# Reading a nanobody interface with a Streptomyces protein

The starting design is a 123-residue nanobody that lies across helices and a strand of its target, a condensation domain-containing protein from an unclassified Streptomyces.

Target sequence: MTETRAPVFGLVTPEDWYRIPLLPQERREASVAALIKRQFAGVDDQPVLKRKAEEQLLGAAEAGVEQGGVVLYLSFLEAAGIPLSASLLVTRLQRAFDSLDAVVALAGSGEVEPVRLPAAGPAARLRRTERPKQSRKLGTEFDDTIVEYFVPVPDREEVLHLTFSTPLEPIADAMVQLFDAVAGTLRWHQPTEGSAQ

Starting nanobody: QVQLQESGGGLVQAGDSLRLSCAASGRTFSIYNMGWFRQAPGKEREFVAASGGSARYADSVKGRFTISRNNAKNTVYLQMNSLKPEDTAVYYCVALYREVDVRRGSVELTDYWGQGTQVTVSS

Backbone model:
């Protein structure tokens, strides 16, 4: 039976990354509201900017839901600003496929690099670039840098999929090193003893 | 569901060219990510090429193989030039279908494989 609770995973992210649980909708909306409240603390005279920022964050979170995500992390270049510096979407891939290699090769755009994460175990990693959607920019066309990890969940027919993205092409190598460090903190917690604290 | 049928394999000499075809039947072809894998005797199955916004290739075939697709004919092709004995393998067409369950926060991935077509490259 597949009744066993899914393993809880943990990640360590930089303190300035915002974590948005994507399900259920009430928790998603509360998380966005709390982040906006913190971001605009002491800034009571800009209600239009605050509302626009909240709408943009909700939109990003809703896009993550449409992709099957369970949690979204966002990082911004400046406090109160909205220029995104990084994102991480975490998705659960359920087993309905005969070959993980085919999934990784066809779902991503790039060569698969086998890696071993220190705590989470064997994984597949890909790095690629993508053009921004639809004529987003013409004058300064920086590509987005994407790093994906496919991490089999121990003793389950599921794969945890991490998708990191940054628009900061001039420092992409540094951002990728950060993404790899965050992925390296991934660990599994066994739910069968939800005991012991 | 989609059914995939490869054709165009055969016995050729080193340096020859060969074009594989993969016909799909069933669902609308354009909703799948398509690619080619191969398996030589006694070896693990390996990625060859994937169709998409930009075509992607294994390093061992870059510059020699070209993937293309014709959505109107529900067909994907693999043009193989400058064949080497190392290219000898069964070649498989693969289609990947992605289904999102927004209520559970999960993605179901399904891969469909053809029966394969043998390519043999003699010295």
């Amino acid at each position: 039976m597949t009744e066993t609770r899914a393993p809880v995973f943990g990640l360590v992210t930089p303190e300035d990354w915002y974590r948005i649980p994507l399900l259920p909708q009430e928790r998603r909306e509360a998380s966005v509201a709390a982040l906006i409240k913190r971001q605009f603390a002491g800034v009571d005279d800009q209600p239009v900017l605050k509302r626009k920022a909240e709408e943009q964050l909700l939109g990003a979170a809703e896009a993550g839901v449409e992709q099957g995500g369970v949690v979204l992390y966002l990082s911004f270049l400046e406090a109160a600003g909205i220029p995104l510096s990084a994102s991480l979407l975490v998705t659960r891939l359920q087993r309905a496929f005969d070959s993980l290699d085919a999934v990784v090769a066809l779902a991503g755009s790039g060569e698969v690099e086998p890696v071993r994460l220190p705590a989470a175990g064997p994984a597949a990693r890909l790095r690629r670039t993508e053009r921004p959607k639809q004529s987003r920019k013409l004058g300064t066309e920086f590509d987005d840098t994407i790093v994906e990890y496919f991490v089999p969940v121990p003793d389950r027919e599921e794969v945890l999929h991490l998708t990191f993205s940054t628009p900061l092409e001039p420092i992409a190598d540094a951002m990728v090193q950060l993404f790899d460090a965050v992925a390296g903190t991934l660990r599994w917690h066994q739910p069968t003893e939800g005991s012991a604290q | 569901q989609v059914q995939l049928q490869e054709s165009g394999g055969g016995l050729v000499q080193a340096g020859d060219s060969l074009r594989l075809s993969c016909a799909a039947s069933g669902r609308t072809f354009s909703i799948y990510n398509m690619g080619w894998f191969r398996q030589a005797p006694g070896k693990e199955r390996e990625f060859v090429a994937a169709s998409g916004g930009s075509a992607r290739y294994a390093d061992s075939v870059k510059g020699r193989f070209t993937i293309s697709r014709n959505n109107a004919k529900n067909t994907v092709y693999l043009q193989m030039n400058s064949l080497k004995p190392e290219d000898t393998a069964v070649y498989y067409c693969v289609a990947l279908y992605r289904e999102v369950d927004v209520r559970r926060g999960s993605v179901e991935l399904t891969d469909y494989w053809g029966q394969g077509t043998q390519v043999t490259v003699s010295s």

Residues are numbered sequentially along each chain, not by an antibody scheme. All structures and binding outcomes here are computational estimates, and none has been measured.

The nanobody's long CDR3 loop pairs with the target strand, its Val107 forming backbone hydrogen bonds with target Arg92 and Gln94. Earlier in the loop, Arg98, Val100 and Val102 reach the target helix bearing Val65 and Gln67. Another helical stretch of the target, from Ala102 to Ala107, rests against binder Asn33, Phe37, Phe47, Arg56, Val94 and Leu96. Each mutant is made from the running best and compared with it.

## CDR3 along the target strand and the loop beyond

What does reversing a charge with R104E do? Binder Arg104 only grazes target Leu23 and Arg92. The mutant ranks about level with the starting design, which stays the running best. Glu104 makes a backbone hydrogen bond to target Arg92, an interaction that needs no particular side chain.

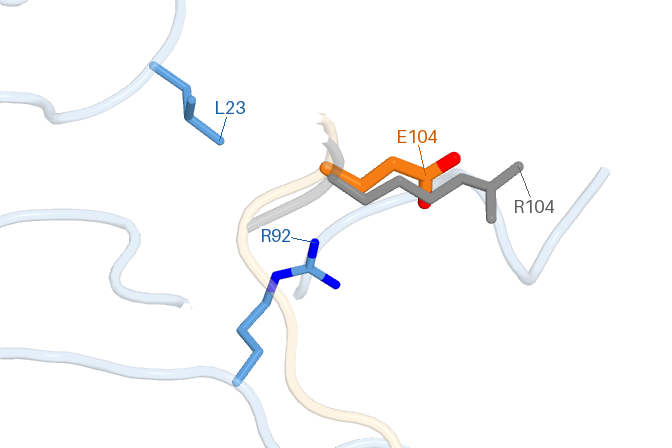
R104E is shown near target Leu23 and Arg92, with the old side chain in gray, the new one in orange and target residues in blue. Each close-up shows one of several predicted models, with close polar atoms joined by dashes; the discussion ignores those that don't recur across predictions.

How about the opposite reversal, E108K? Binder Glu108 has only a glancing contact with target Gln94. This mutant is expected to be a stronger binder and becomes the running best. Lys108 lies against target Gln94 and Ala96. Elsewhere, binder Tyr32 now meets target Ala107, and binder Ser106 gains a hydrogen bond to target Gln94. Lysine's long hydrocarbon stem may help seat the loop, so the benefit need not come from charge.

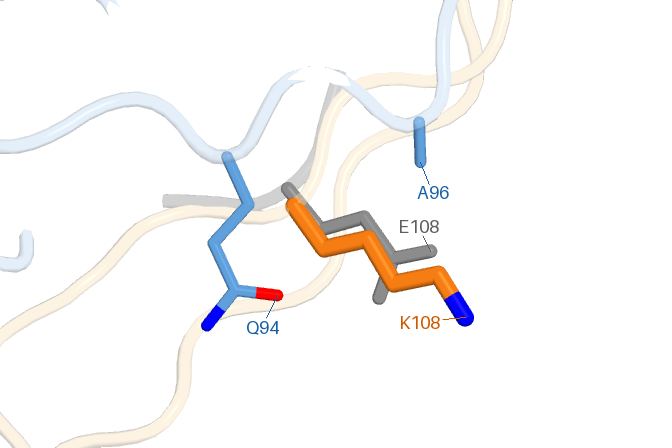
E108K is shown beside target Gln94 and Ala96.

What happens with T110D, where the binder's threonine brushes target Ala96 and Phe97? Predicted affinity is far lower, and the change is dropped. The model finds no reliable placement for this mutant, so there are no new contacts to interpret. A carboxylate may be costly beside these nonpolar residues, or the loop may depend on threonine's preference for an extended backbone.

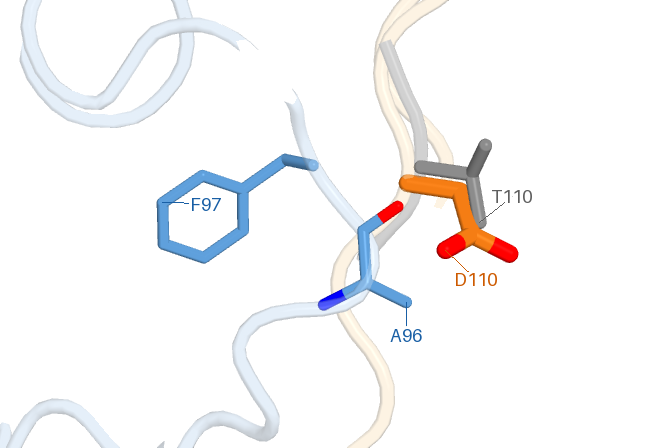
T110D is laid onto the earlier design's pose, near target Ala96 and Phe97.

Next door, how does D111L fare? Binder Asp111 rests on target Phe97 and Asp98 and hydrogen-bonds to the backbone of Asp98 and Ser99, with its negative charge close to that of Asp98. The change is computed to be favorable and joins E108K in the running best.

Leu111 nestles against target Phe97, Ser99, Ala102 and Val103. Some contacts disappear: binder Phe37 with target Ala105, binder Leu96 with target Val103, and the backbone bond between binder Leu109 and target Phe97. Relieving the repulsion and covering a largely nonpolar patch probably outweigh these losses and the aspartate's hydrogen bonds.

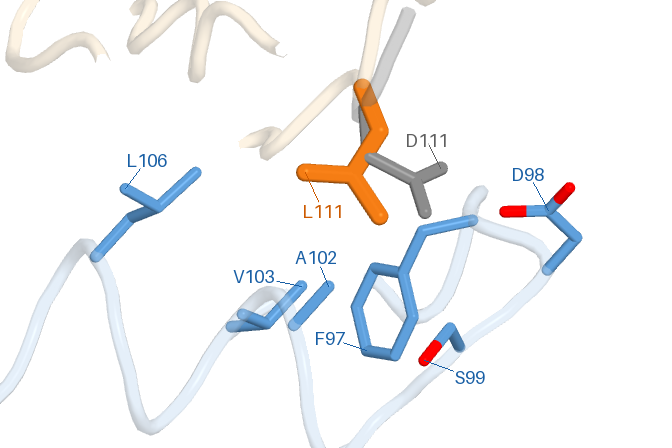
D111L is shown among target Phe97, Asp98, Ser99, Ala102, Val103 and Leu106.

What does R104E do in this new background? Binder Arg104 now has a backbone hydrogen bond to target Arg92. Predicted affinity hardly moves, and arginine stays. Glu104 makes the same bond, suggesting that the main chain matters more here than the charge.

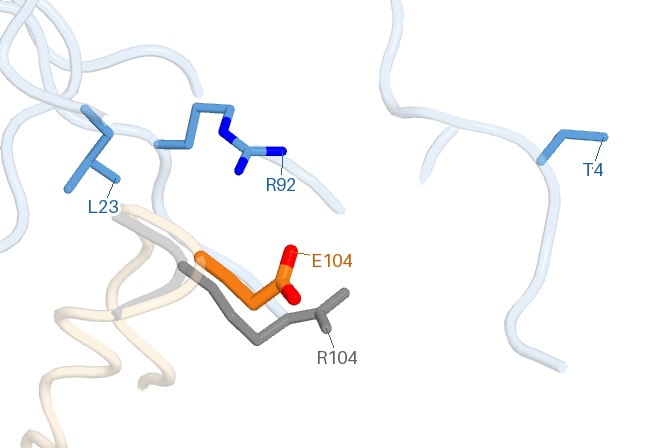
R104E is shown with target Thr4, Leu23 and Arg92.

## The CDR2 rim

What comes of S54Y, a large ring in place of a binder serine that has no consistent target contact? The ranking is essentially unchanged, and the change is not kept. Tyr54 skims target Ser109, Thr129 and Arg131, while a close approach between the like charges of binder Asp59 and target Glu111 disappears. These differences seem too peripheral to matter.

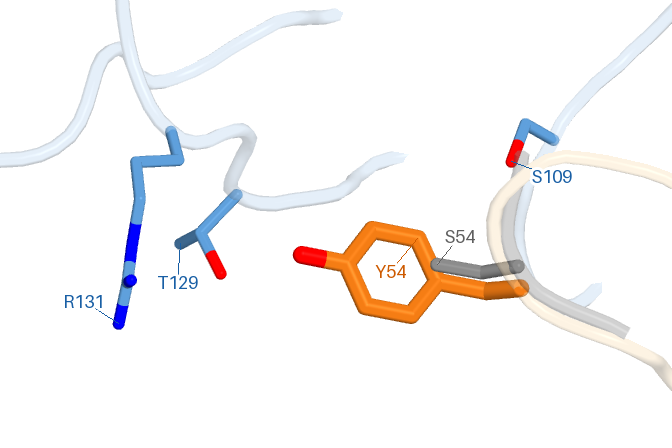
S54Y is shown near target Ser109, Thr129 and Arg131.

## Between the target's strand and helix

How does the interface respond to L109S? Binder Leu109 sits against target Leu93 and Phe97. By the model, the mutant is far less likely to bind, so leucine stays. No dependable pose emerges. Serine is small and polar, and it probably cannot cover the hydrophobic surface that leucine buries.

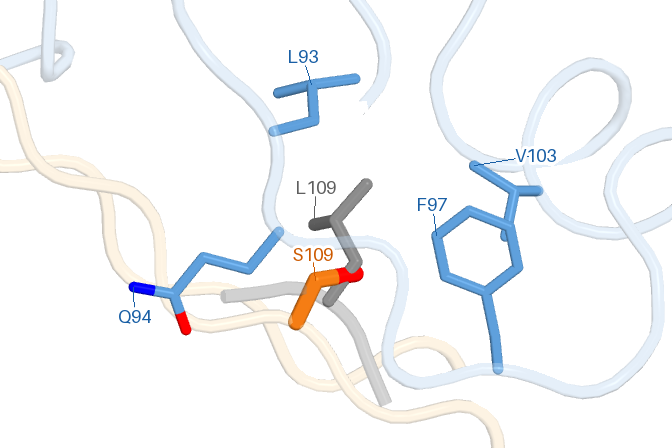
L109S is laid onto the earlier design's pose, with target Leu93, Gln94, Phe97 and Val103.

What if G35N and L96Q arrive together? Binder Gly35 lightly touches target Leu106, and binder Leu96 presses on target Leu106 and Ala107. The pair ranks far lower and is discarded. The nanobody adopts a different pose, in which its Asn35 grazes target Thr140 while its Gln96 hydrogen-bonds to Thr140 and leans on target Phe142. Polar amides may be a poor match for target Leu106, and replacing glycine may crowd it, but the effects of the two changes cannot be separated.

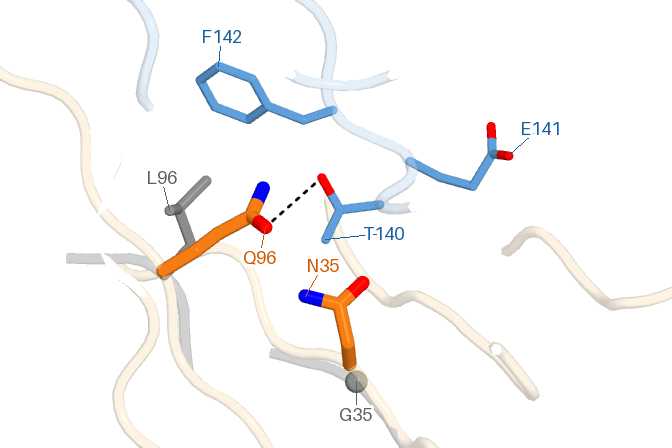
L96Q and G35N are shown with the old binder laid onto the new pose, near target Thr140, Glu141 and Phe142.

Where does combining R56Y with V107T lead? Binder Arg56 hydrogen-bonds to the backbone of target Ala105 and Gly110 and lies along Ser109 and Gly110. Binder Val107 pairs with the target strand and contacts its Thr91 and Leu93. This mutant is expected to be a much weaker binder, and neither change is carried forward.

Tyr56 rests on target Gly110 and Glu111 without arginine's hydrogen bonds. Thr107 keeps the strand pairing and the contact with target Leu93 but loses Thr91, and binder Ser106 loses its bond to target Gln94. Arginine is well suited to bonding with backbone carbonyls, making its removal a plausible cause, though the more polar threonine could also contribute.

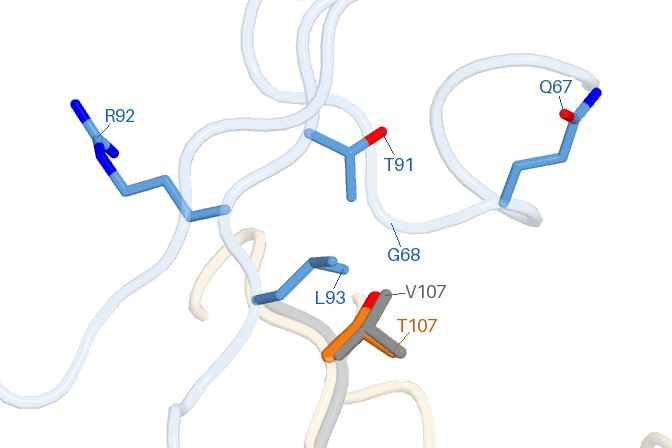
V107T is shown with target Gln67, Gly68, Thr91, Arg92 and Leu93.

## Either side of the strand pairing

What follows from S106G, which removes a binder side chain that hydrogen-bonds to target Gln94? The change is computed to be about neutral, and the running best stands. Gly106 forms a backbone-to-backbone hydrogen bond with target Gly68, which may offset the lost interaction.

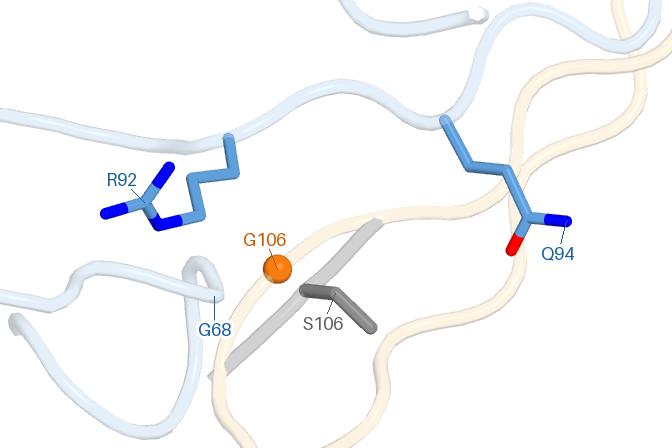
S106G is shown near target Gly68, Arg92 and Gln94.

How do two tyrosines, S106Y and L109Y, compare with the residues they replace? Binder Ser106 bonds to target Gln94, and binder Leu109 covers target Leu93 and Phe97. Predicted affinity is higher, and both changes enter the running best.

Tyr106 lies across target Arg92, Gln94 and Glu158 and hydrogen-bonds to Glu158. Tyr109 retains leucine's partners and extends to target Val103 and Ala107, although binder Val107 loses touch with target Thr91. Tyrosine plausibly suits both sites, offering a hydroxyl to the polar one and a broad ring to the hydrophobic one. Neither change is tested alone, so the credit belongs to the pair.

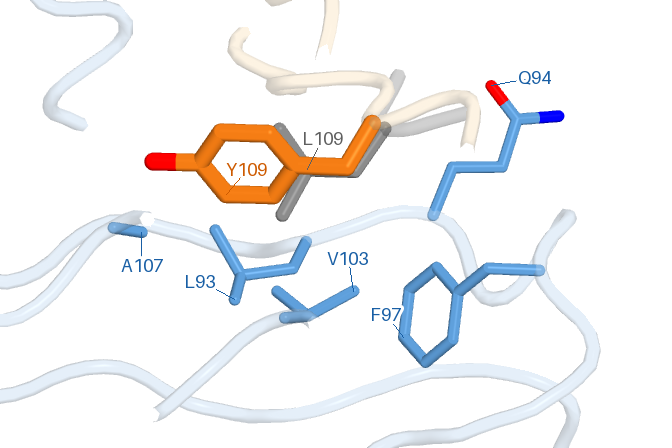
L109Y is shown among target Leu93, Gln94, Phe97, Val103 and Ala107.

## The CDR2 and CDR3 flanks

With those tyrosines in place, what does S54Y do? Binder Ser54 still has no regular partner on the target. The mutant ranks about the same and is set aside. Tyr54 finds no lasting contact either, which likely explains the indifference.

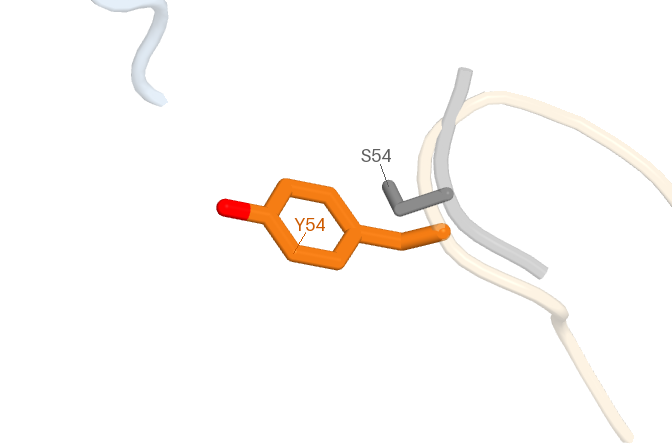
S54Y is shown with no target residue close enough to be drawn.

And if S54Y is paired with V102I? Binder Ser54 lacks a steady contact, whereas binder Val102 leans on target Val65. By the model, binding is about as likely as before, and neither change is kept. Tyr54 just reaches target Ser109, and Ile102 brushes target Leu23, Val65 and Glu66. The added bulk apparently brings no snugger fit.

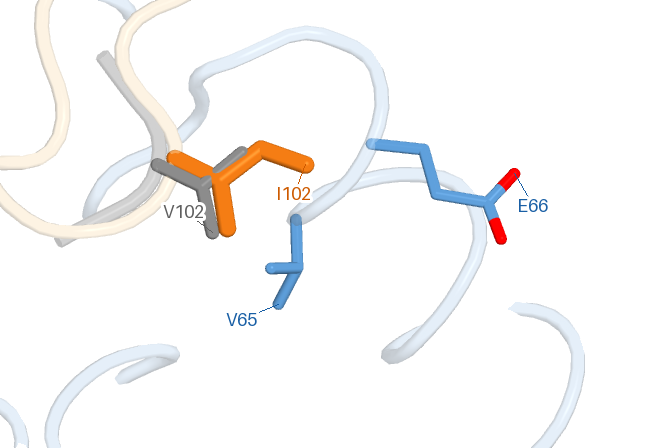
V102I is shown beside target Val65 and Glu66.

What does V102I do alone, replacing the binder valine that contacts target Val65? Predicted affinity stays roughly level, so valine remains. Ile102 settles against target Glu66 instead, and binder Tyr106 gains a hydrogen bond to target Arg92. This looks like an exchange of similar packing, with no evident benefit from the extra bond.

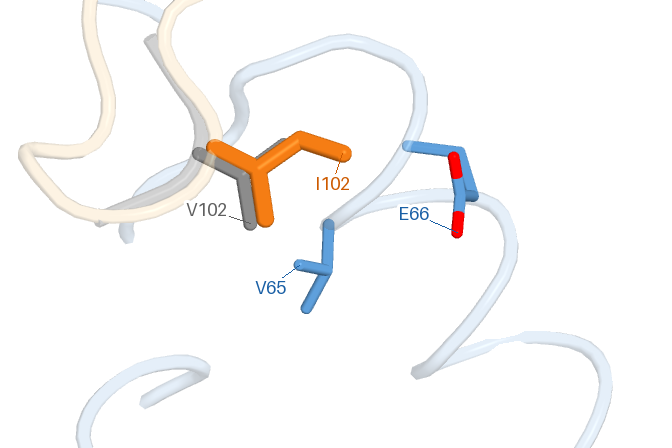
The single change V102I is shown with target Val65 and Glu66.

What is the effect of R98Y, where the binder's arginine hydrogen-bonds to the backbone of target Gln67? It is computed to be strongly unfavorable, and arginine is retained. Tyr98 makes no persistent target contact. The long, flexible arginine probably tethers this side of CDR3 in a way that a rigid ring cannot reproduce.

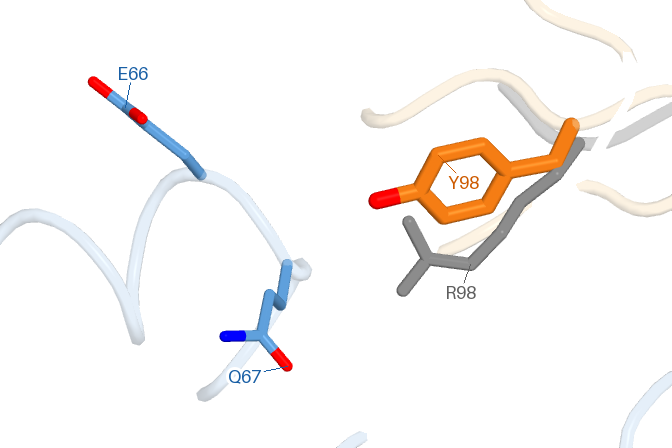
R98Y is shown near target Glu66 and Gln67.

How do G53S and R104E behave together? Binder Gly53 has no stable target contact, and binder Arg104 makes its backbone hydrogen bond to target Arg92. The mutant ranks alongside the running best without replacing it. Ser53 remains unengaged, Glu104 preserves the backbone bond, and binder Val107 regains contact with target Thr91. Neither new side chain appears to contribute much.

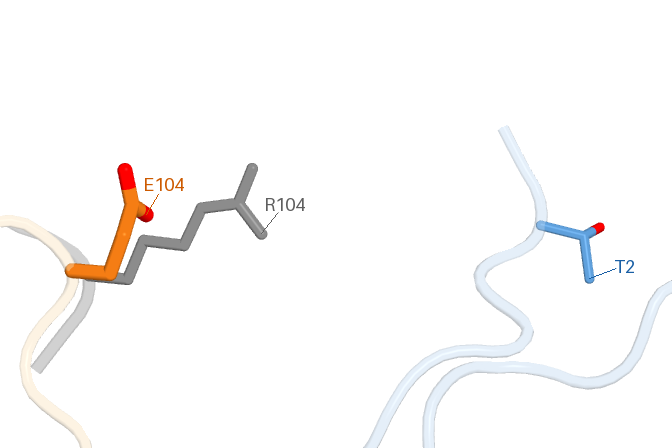
R104E is shown with target Thr2.

## The whole interface

The overall best design carries E108K, D111L, S106Y and L109Y. It ranks far higher than the starting nanobody, and its interface is predicted with confidence.

Final nanobody: QVQLQESGGGLVQAGDSLRLSCAASGRTFSIYNMGWFRQAPGKEREFVAASGGSARYADSVKGRFTISRNNAKNTVYLQMNSLKPEDTAVYYCVALYREVDVRRGYVKYTLYWGQGTQVTVSS

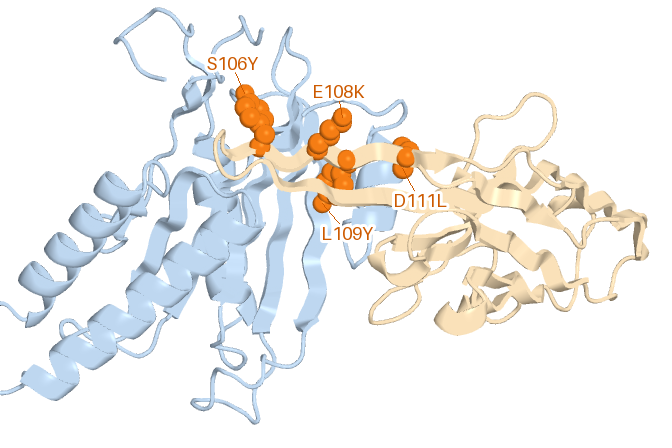
The final complex is shown with the target in pale blue, the binder in pale orange and the side chains that differ from the start as orange spheres.

## What this target wants from a binder

The predictions favor a CDR3 that pairs its backbone with target Arg92 and Gln94 through binder Val107 and covers the adjoining hydrophobic surface. That means a large, mostly nonpolar side chain at binder position 109, and leucine at 111 in preference to an acid beside target Asp98. Binder Phe37, Phe47, Val94 and Leu96 extend this coverage along the helix bearing target Leu106.

Around that core, the model prefers lysine to glutamate at binder position 108 and favors Tyr106, which reaches target Glu158, in combination with binder Tyr109. It also favors keeping the binder arginines that bond to the target's backbone: clearly Arg98, and possibly Arg56, which is only changed as part of a pair.

The changes the predictions argue against are serine at binder position 109, aspartate at 110, tyrosine at 98, and the pairs G35N with L96Q and R56Y with V107T. Those tried at binder positions 53, 54, 102 and 104 make little difference. Added bulk is expected to help most where it fills out the central contact while leaving the strand pairing and arginine tethers intact.